Designing a minibinder against UPF0301 protein DaAHT2_1057

This site on the bacterial UPF0301 protein DaAHT2_1057 mixes nonpolar side chains with charged groups and exposed backbone. A binder has to cover the greasy surfaces without leaving polar groups buried and unpaired.

Target sequence: MDSLQGQFLIATPQMSDPRFMETVIYLCAHNDEGAMGLIINQPLKDVQLEDIFRNAEIPLPSSPLGPVYLGGPVETSHVFVIYSVDYQIGNQLRVSSTISLTRDPRLFYDLAAGDGPQHYLVTLGYAGWGPGQLEAELSVDGWLVLPALDEIIFATPDHRKWRQAALAHGVDIGLFGSVSGSA

Starting binder, 63 residues: QNSSFWFSASGDLTPEQQRAALRFRRQVFRQLDGEDDEDGEGGLTFDRDANSPEFQEIIRRFQ

Predicted starting complex, target first:
């Protein structure tokens, strides 16, 4: 299977695991040995981004801060950021032509200085798959794979991301797998 | 059967599959951490008090 890096995984109604119902995952890495992605539509209510700055003893930016997301249950004490590539940092994984991933604290210092990325999304933890696992979930239609759209990641209200990620490609995700001959 | 398996969580991966998942993680984090080992930091952590009810509940659901 070709790499799905930089694509959305959109949970379909066939997703039987209640932990992933109605989730959107941005897939950051994928090969024969595994996959890694970030859930982009589960903001945490008890963790504020200001808490991350304070815990790391990094000055707070003067601009408003967005939420912190649960990226997945793996390594939930680790902070990850996907961000627009107008910002450059040495320690990064280039996920797509427009989005990179880092966990380098320099990004937070640059946010505090007003020199950070124009768009970013911060998670605790990530979603991980071992070899063959994602492929098996795809084979039973647990996920719909569609090209990622930066506006869904960075500029869409979280409660709308699931339906809008599919609708942007002409798909009503709530009806996926139940079409009976209508275009 | 076809749930997403998290590397550190329970799953039905064989030991060989688990080792492959560890190699994958190492490859990804090597890119995130760079080839320069001088600092050895690897990244930012948030050691949030495990007493957060929302955070603990989310983690329990993945267990």
């Amino acid at each position: 299977m070709d790499s799905l890096q930089g694509q959305f995984l959109i949970a379909t109604p066939q997703m039987s695991d209640p932990r992933f119902m109605e989730t959107v995952i941005y897939l950051c890495a994928h090969n024969d040995e595994g996959a890694m992605g970030l859930i982009i539509n589960q903001p945490l209510k008890d963790v504020q981004l200001e808490d991350i700055f304070r815990n790391a003893e990094i000055p707070l930016p003067s601009s408003p801060l967005g939420p912190v997301y649960l990226g997945g249950p793996v390594e939930t004490s680790h902070v990850f950021v996907i961000y627009s590539v107008d910002y450059q940092i040495g320690n990064q994984l280039r996920v797509s032509s427009t989005i990179s991933l880092t966990r380098d604290p320099r990004l937070f210092y640059d946010l505090a200085a007003g020199d950070g990325p124009q768009h970013y999304l911060v998670t605790l933890g990530y979603a991980g798959w071992g070899p063959g696992q994602l492929e098996a979930e795809l084979s039973v239609d647990g996920w719909l794979v569609l090209p990622a759209l930066d506006e869904i990641i960075f500029a869409t209200p979280d409660h709308r991301k699931w339906r809008q990620a599919a609708l942007a490609h002409g798909v009503d995700i709530g009806l996926f797998g139940s079409v009976s001959g209508s275009a | 059967q076809n749930s997403s398996f998290w590397f550190s969580a329970s799953g039905d991966l064989t030991p060989e599959q688990q080792r492959a998942a560890l190699r994958f993680r190492r490859q990804v984090f090597r890119q995130l951490d760079g080839e320069d080992d001088e600092d050895g930091e690897g990244g930012l952590t948030f050691d949030r008090d495990a007493n957060s009810p929302e955070f603990q509940e989310i983690i329990r659901r993945f267990q």

All structures and binding changes described here come from computation, not experiment. Each mutant is made from, and compared with, the best design so far, called the baseline. Mutations are always in the binder and carry forward only when a mutant becomes the baseline.

1. F24M/E54K. Binder F24 lies against target A29, H30, M36 and their neighbours, while E54 hydrogen-bonds to the backbone of target K45 and D46. Predicted affinity falls sharply. Methionine no longer reaches target H30 or M36, and lysine finds no stable partner. Two patches suffer at once, so either mutation could be responsible.

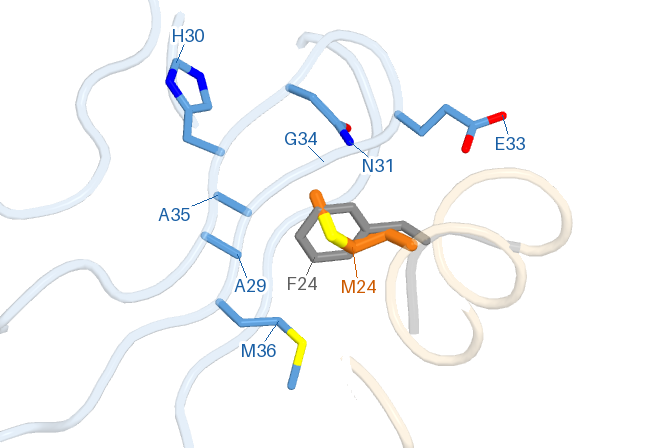
F24M beside target A29, H30 and M36, with the old side chain gray, the new one orange and target residues blue. Throughout, dashed lines are the polar contacts of just the one model drawn; some don't hold up in repeat predictions, and the text doesn't count them.

2. F5N/V28W/T45N/I59L. Binder F5 and V28 only graze the target, while T45 touches target H78 and I59 touches target T76. The result is a predicted loss. Tryptophan settles against target A29, M36, F80, L101 and Y126, but contacts fade at binder positions 45 and 59 and along the first helix, perhaps outweighing the added packing.

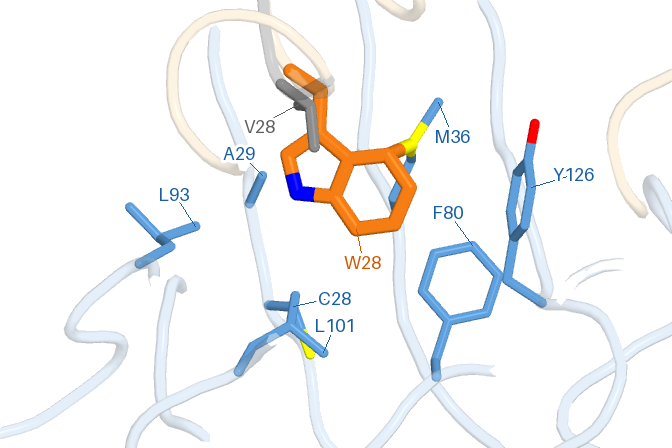
V28W among target A29, M36, F80, L101 and Y126.

3. A20G/I59V/F62Y. Binder A20 meets target E33 and P131, I59 meets target T76, and F62 rests on target R19, F20, L70 and P73. Predicted affinity is essentially unchanged. Tyrosine preserves the ring's packing, and the contacts given up by the smaller residues appear dispensable.

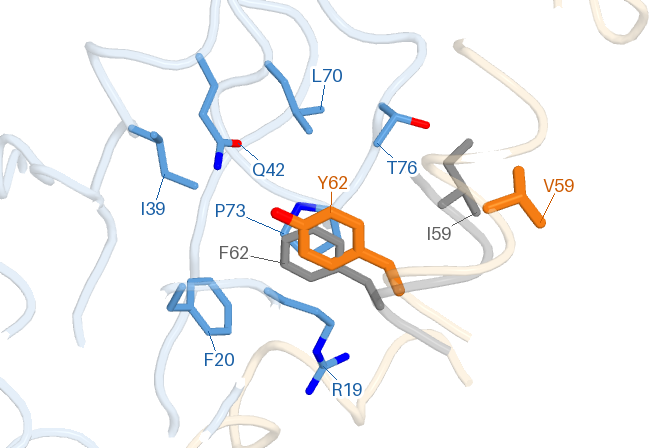
F62Y and I59V with target R19, F20, L70, P73 and T76.

4. N2Q/S3A/Q31I/E54V. Binder N2 and S3 are peripheral, Q31 touches target L93, and E54 holds the backbone of target K45 and D46. The modelled interface fares about the same. Valine gives up those hydrogen bonds but touches target V47, while binder E57 bonds to the target K45 backbone, which may compensate.

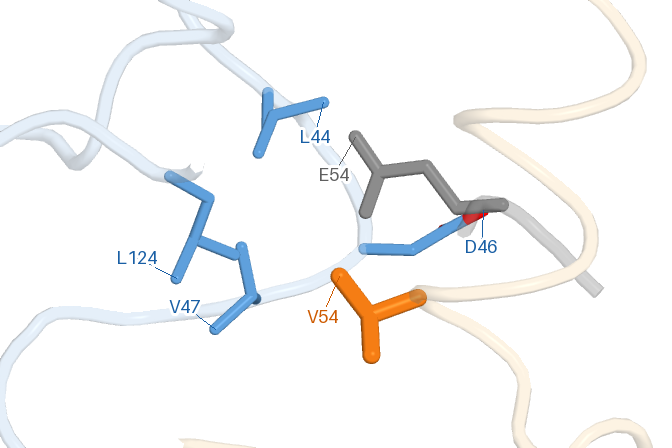
E54V near target L44, D46 and V47, with the old binder overlaid on the new pose.

5. F46M/R48V/I59T/R61K. Binder F46 sits among target V47, D51, I52, N55 and L124. Binder R48 contacts target D46 and V47, I59 target T76, and R61 target R19. Predicted affinity holds steady. Methionine retains much of the packing and the backbone bond to target S77. The other three positions disengage, suggesting that their original side chains contribute little.

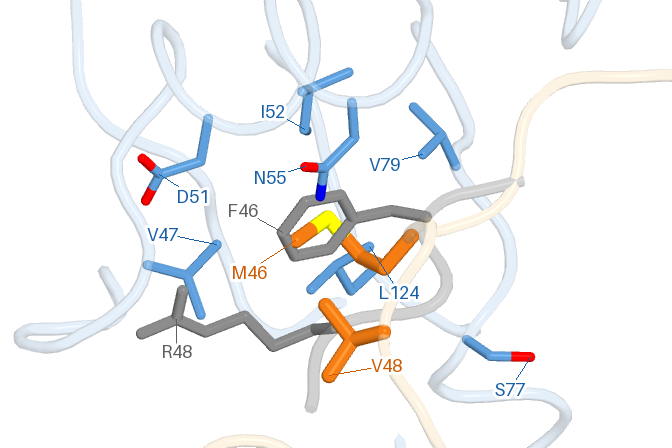
F46M and R48V with target V47, I52, S77 and L124.

6. F5T/L44W/F46N. Binder F5 is marginal, L44 nestles against target V79, P105 and F108, and F46 covers the patch around target I52. This combination is expected to reduce affinity. Threonine reaches target Q133, and tryptophan packs more widely but loses the backbone bond to target R103. Asparagine loses both its packing and the bond to target S77, plausibly because it is too small and polar for this patch.

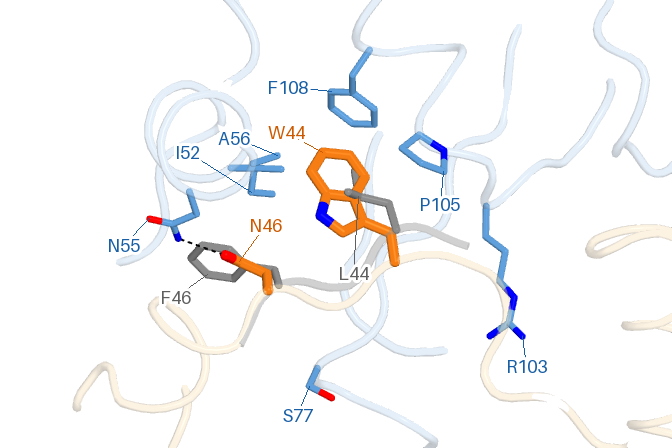
L44W and F46N with target I52, S77, P105 and F108.

7. R48W/R61F/F62Y. Binder R48 contacts target D46 and V47, R61 touches target R19, and F62 lies on target R19, F20, L70 and P73. Predicted affinity rises, and this mutant becomes the baseline. Tryptophan spreads over target L44, V47, S77 and L124 and hydrogen-bonds to the target T76 backbone, while binder F61 adds target P18. An indole offers both nonpolar surface and a hydrogen-bond donor, making R48W a likely contributor, although it is not tested alone.

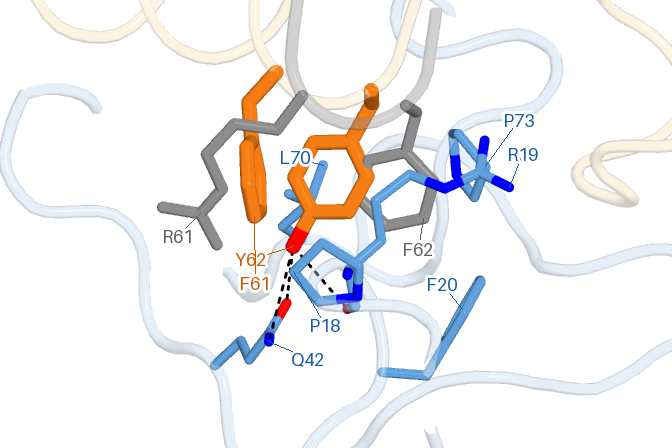
F62Y and R61F beside target P18, R19, L70 and P73.

8. A20F/Q31W. Binder A20 fits against target E33 and P131, and Q31 against target L93. A large predicted loss follows. The phenylalanine meets target G130 and P131, the tryptophan meets target A29 and N31, and binder Q17, R23 and F24 each lose packing. The bulky rings may shift the first helix out of its seat.

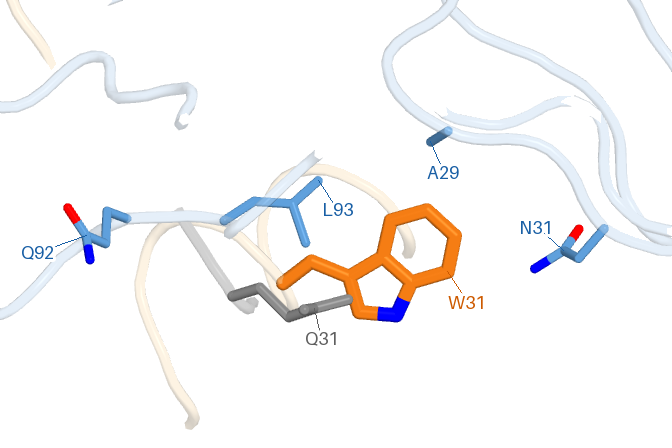
Q31W with target A29, N31, Q92 and L93.

9. A20R/F29Y. Binder A20 touches target E33 and P131, while F29 lies against target F80, R103 and Y126. Little changes in predicted affinity. Arginine forms a salt bridge with target E33 and tyrosine hydrogen-bonds to target E75, but lost contacts at binder R23, F24 and Q27 may cancel the benefit.

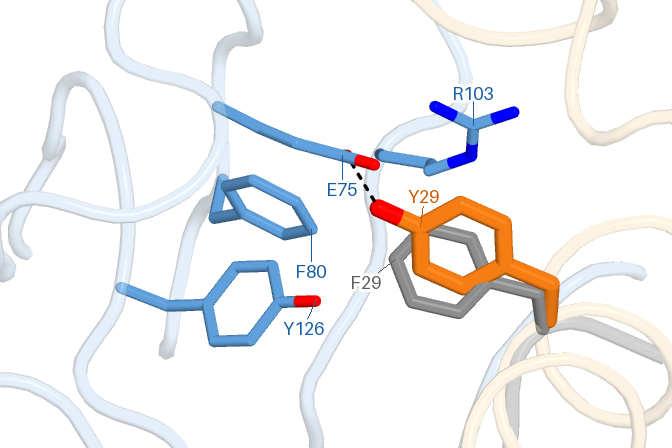
F29Y among target E75, F80, R103 and Y126.

10. F7I/R25K/G40A. Binder F7 and G40 merely brush the target, whereas R25 forms a salt bridge with target E75. The predicted effect is neutral. Lysine keeps the bridge, suggesting that either positive side chain can serve here.

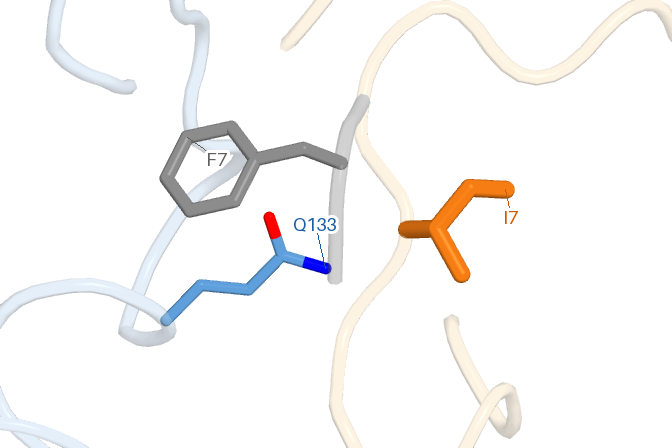
F7I near target Q133, with the old binder overlaid on the new pose.

11. D47S/W48F. The backbone of binder D47 bonds to target N55, and W48 covers target L44, V47, S77 and L124 while bonding to target T76. The modelled interface deteriorates. Serine disengages, and phenylalanine keeps only target V47 and L124. Its smaller ring lacks a hydrogen-bond donor, which probably matters, though D47S may share the blame.

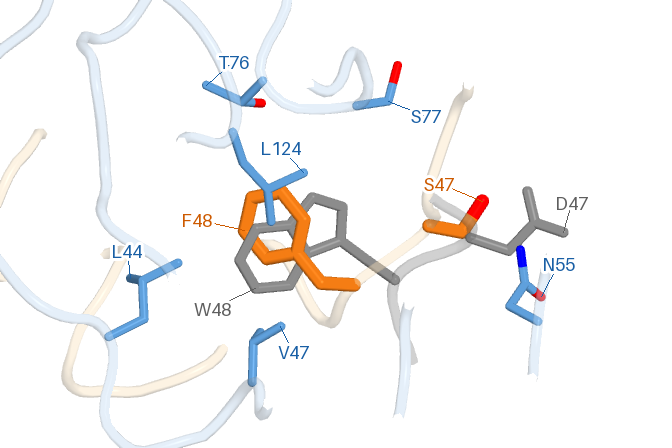
W48F and D47S with target V47, N55, T76 and L124.

12. A9P/V28F/F29Y/D47K. Binder A9 has no stable partner, V28 skims target A29, M36 and L93, F29 touches target F80, R103 and Y126, and the D47 backbone bonds to target N55. These mutations are expected to enhance affinity, and all enter the baseline. Proline meets target M15, D17, F20 and E137, while binder S8 gains hydrogen bonds. Phenylalanine covers target A29, M36, F80 and L101, tyrosine bonds to target E75 and H78, and lysine keeps the backbone bond. A stiffer loop and fuller hydrophobic packing are plausible causes, but cannot be separated.

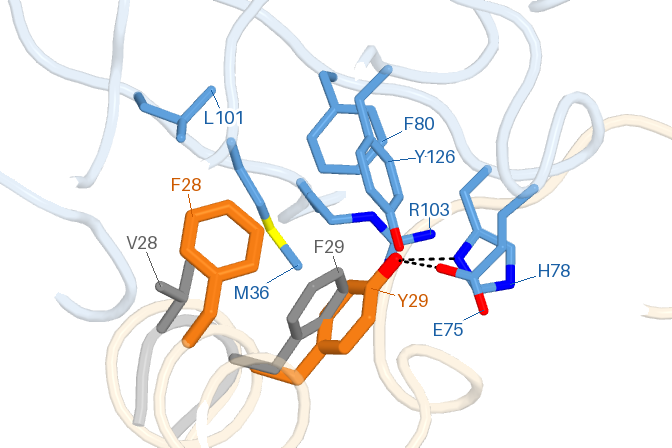
F29Y and V28F with target M36, E75, H78, F80 and L101.

13. R23V/R25V. Binder R23 and R25 form salt bridges with target E33 and E75, respectively. Predicted affinity falls. Both valines scarcely reach the target, so the likely cost is the loss of long, positive side chains facing its acidic groups.

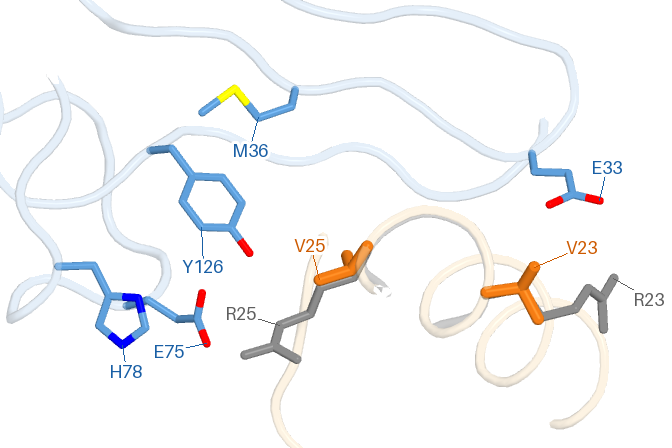
R25V and R23V with target E33, M36, E75 and Y126.

14. F24I/F28M/L44D/S52N. Binder F24 and F28 share the surface around target A29 and M36, L44 sits on target V79, P105 and F108, and S52 grazes target D46. The predicted loss is large. The complex cannot be modelled reliably, so no contacts explain it. Removing two rings and placing a charge at a hydrophobic patch could both contribute.

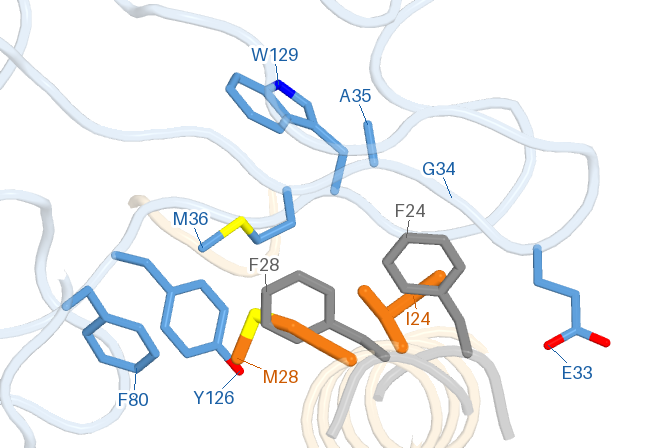
F24I and F28M with target E33, M36, F80 and Y126.

15. E41H/L44Y/F46M/W48S. Binder E41 makes no lasting contact, while L44, F46 and W48 cover the nonpolar stretch that includes target V47, I52, V79 and L124. The set is expected to hurt badly. Tyrosine keeps only target P105, methionine touches target I52 and V79, and histidine and serine have no stable partners. Backbone bonds to target S77, V79 and R103 disappear. Since mutant 5 tolerates F46M, L44Y and W48S are the stronger suspects.

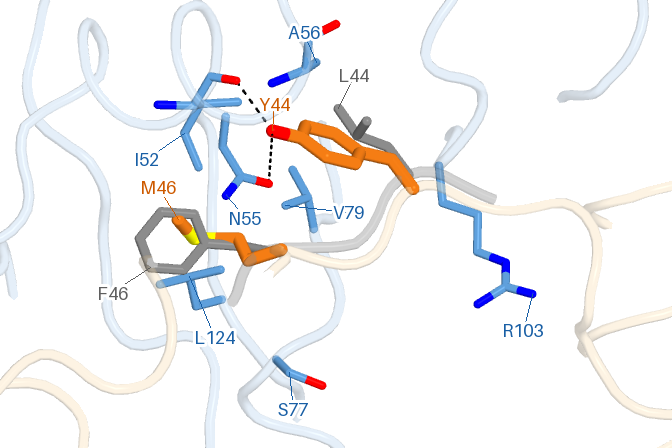
F46M and L44Y with target I52, S77, V79 and R103.

16. S4R/E35P. Neither binder S4 nor E35 has a stable target contact in the baseline. There is a predicted gain, and both mutations are kept. Arginine only brushes target V74 and proline has no steady partner, so the contacts leave the gain unexplained.

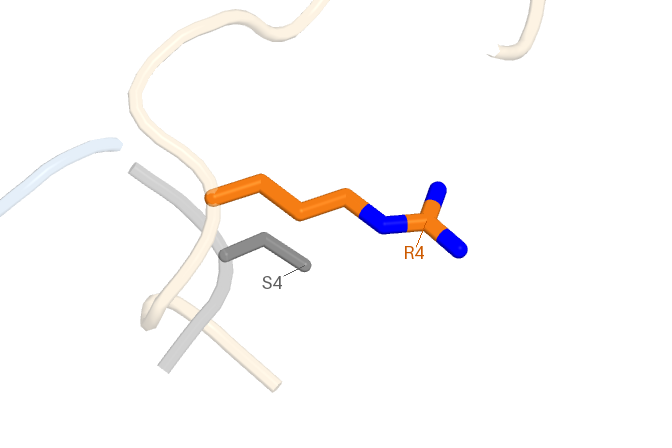
S4R, with no target residue near enough to be drawn.

Mutant 16 is the best design overall. It carries S4R/A9P/V28F/F29Y/E35P/D47K/R48W/R61F/F62Y and has a confidently modelled interface, with a large predicted gain over the start.

Final sequence: QNSRFWFSPSGDLTPEQQRAALRFRRQFYRQLDGPDDEDGEGGLTFKWDANSPEFQEIIRFYQ

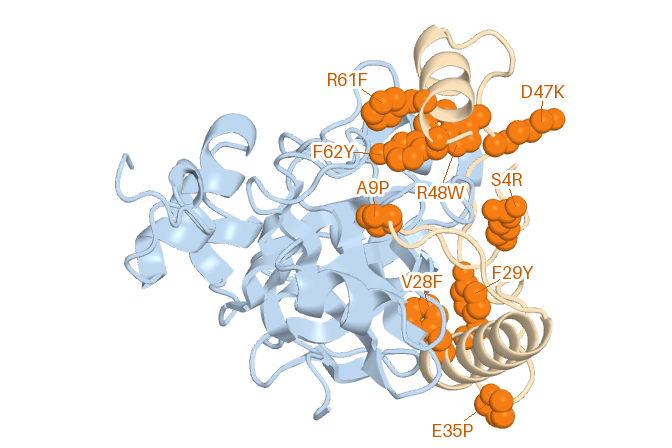
The final complex, with the target pale blue, the binder pale orange and side chains that differ from the start as orange spheres.

The predictions favor a binder loop that pairs with the backbone of target S77, V79 and R103 and covers the nonpolar surface beside it. This calls for leucine at binder position 44, phenylalanine at 46 (methionine can be tolerated) and tryptophan at 48. On the first helix, they favor phenylalanines at 24 and 28 over target A29 and M36, an aromatic ring at 29, and positive residues at 23 and 25 facing target E33 and E75. Binder P9 and its neighbours extend the interface toward target Q133 and E137, and a ring at binder position 62 covers target L70 and P73.

Most of these preferences are inferred from combined mutations. With that caution, the predictions argue against charged or aromatic residues at binder position 44, a small polar residue at 46, shrinking W48, replacing the F24 ring, removing both salt bridges at 23 and 25, and adding bulky rings at 20 and 31 together.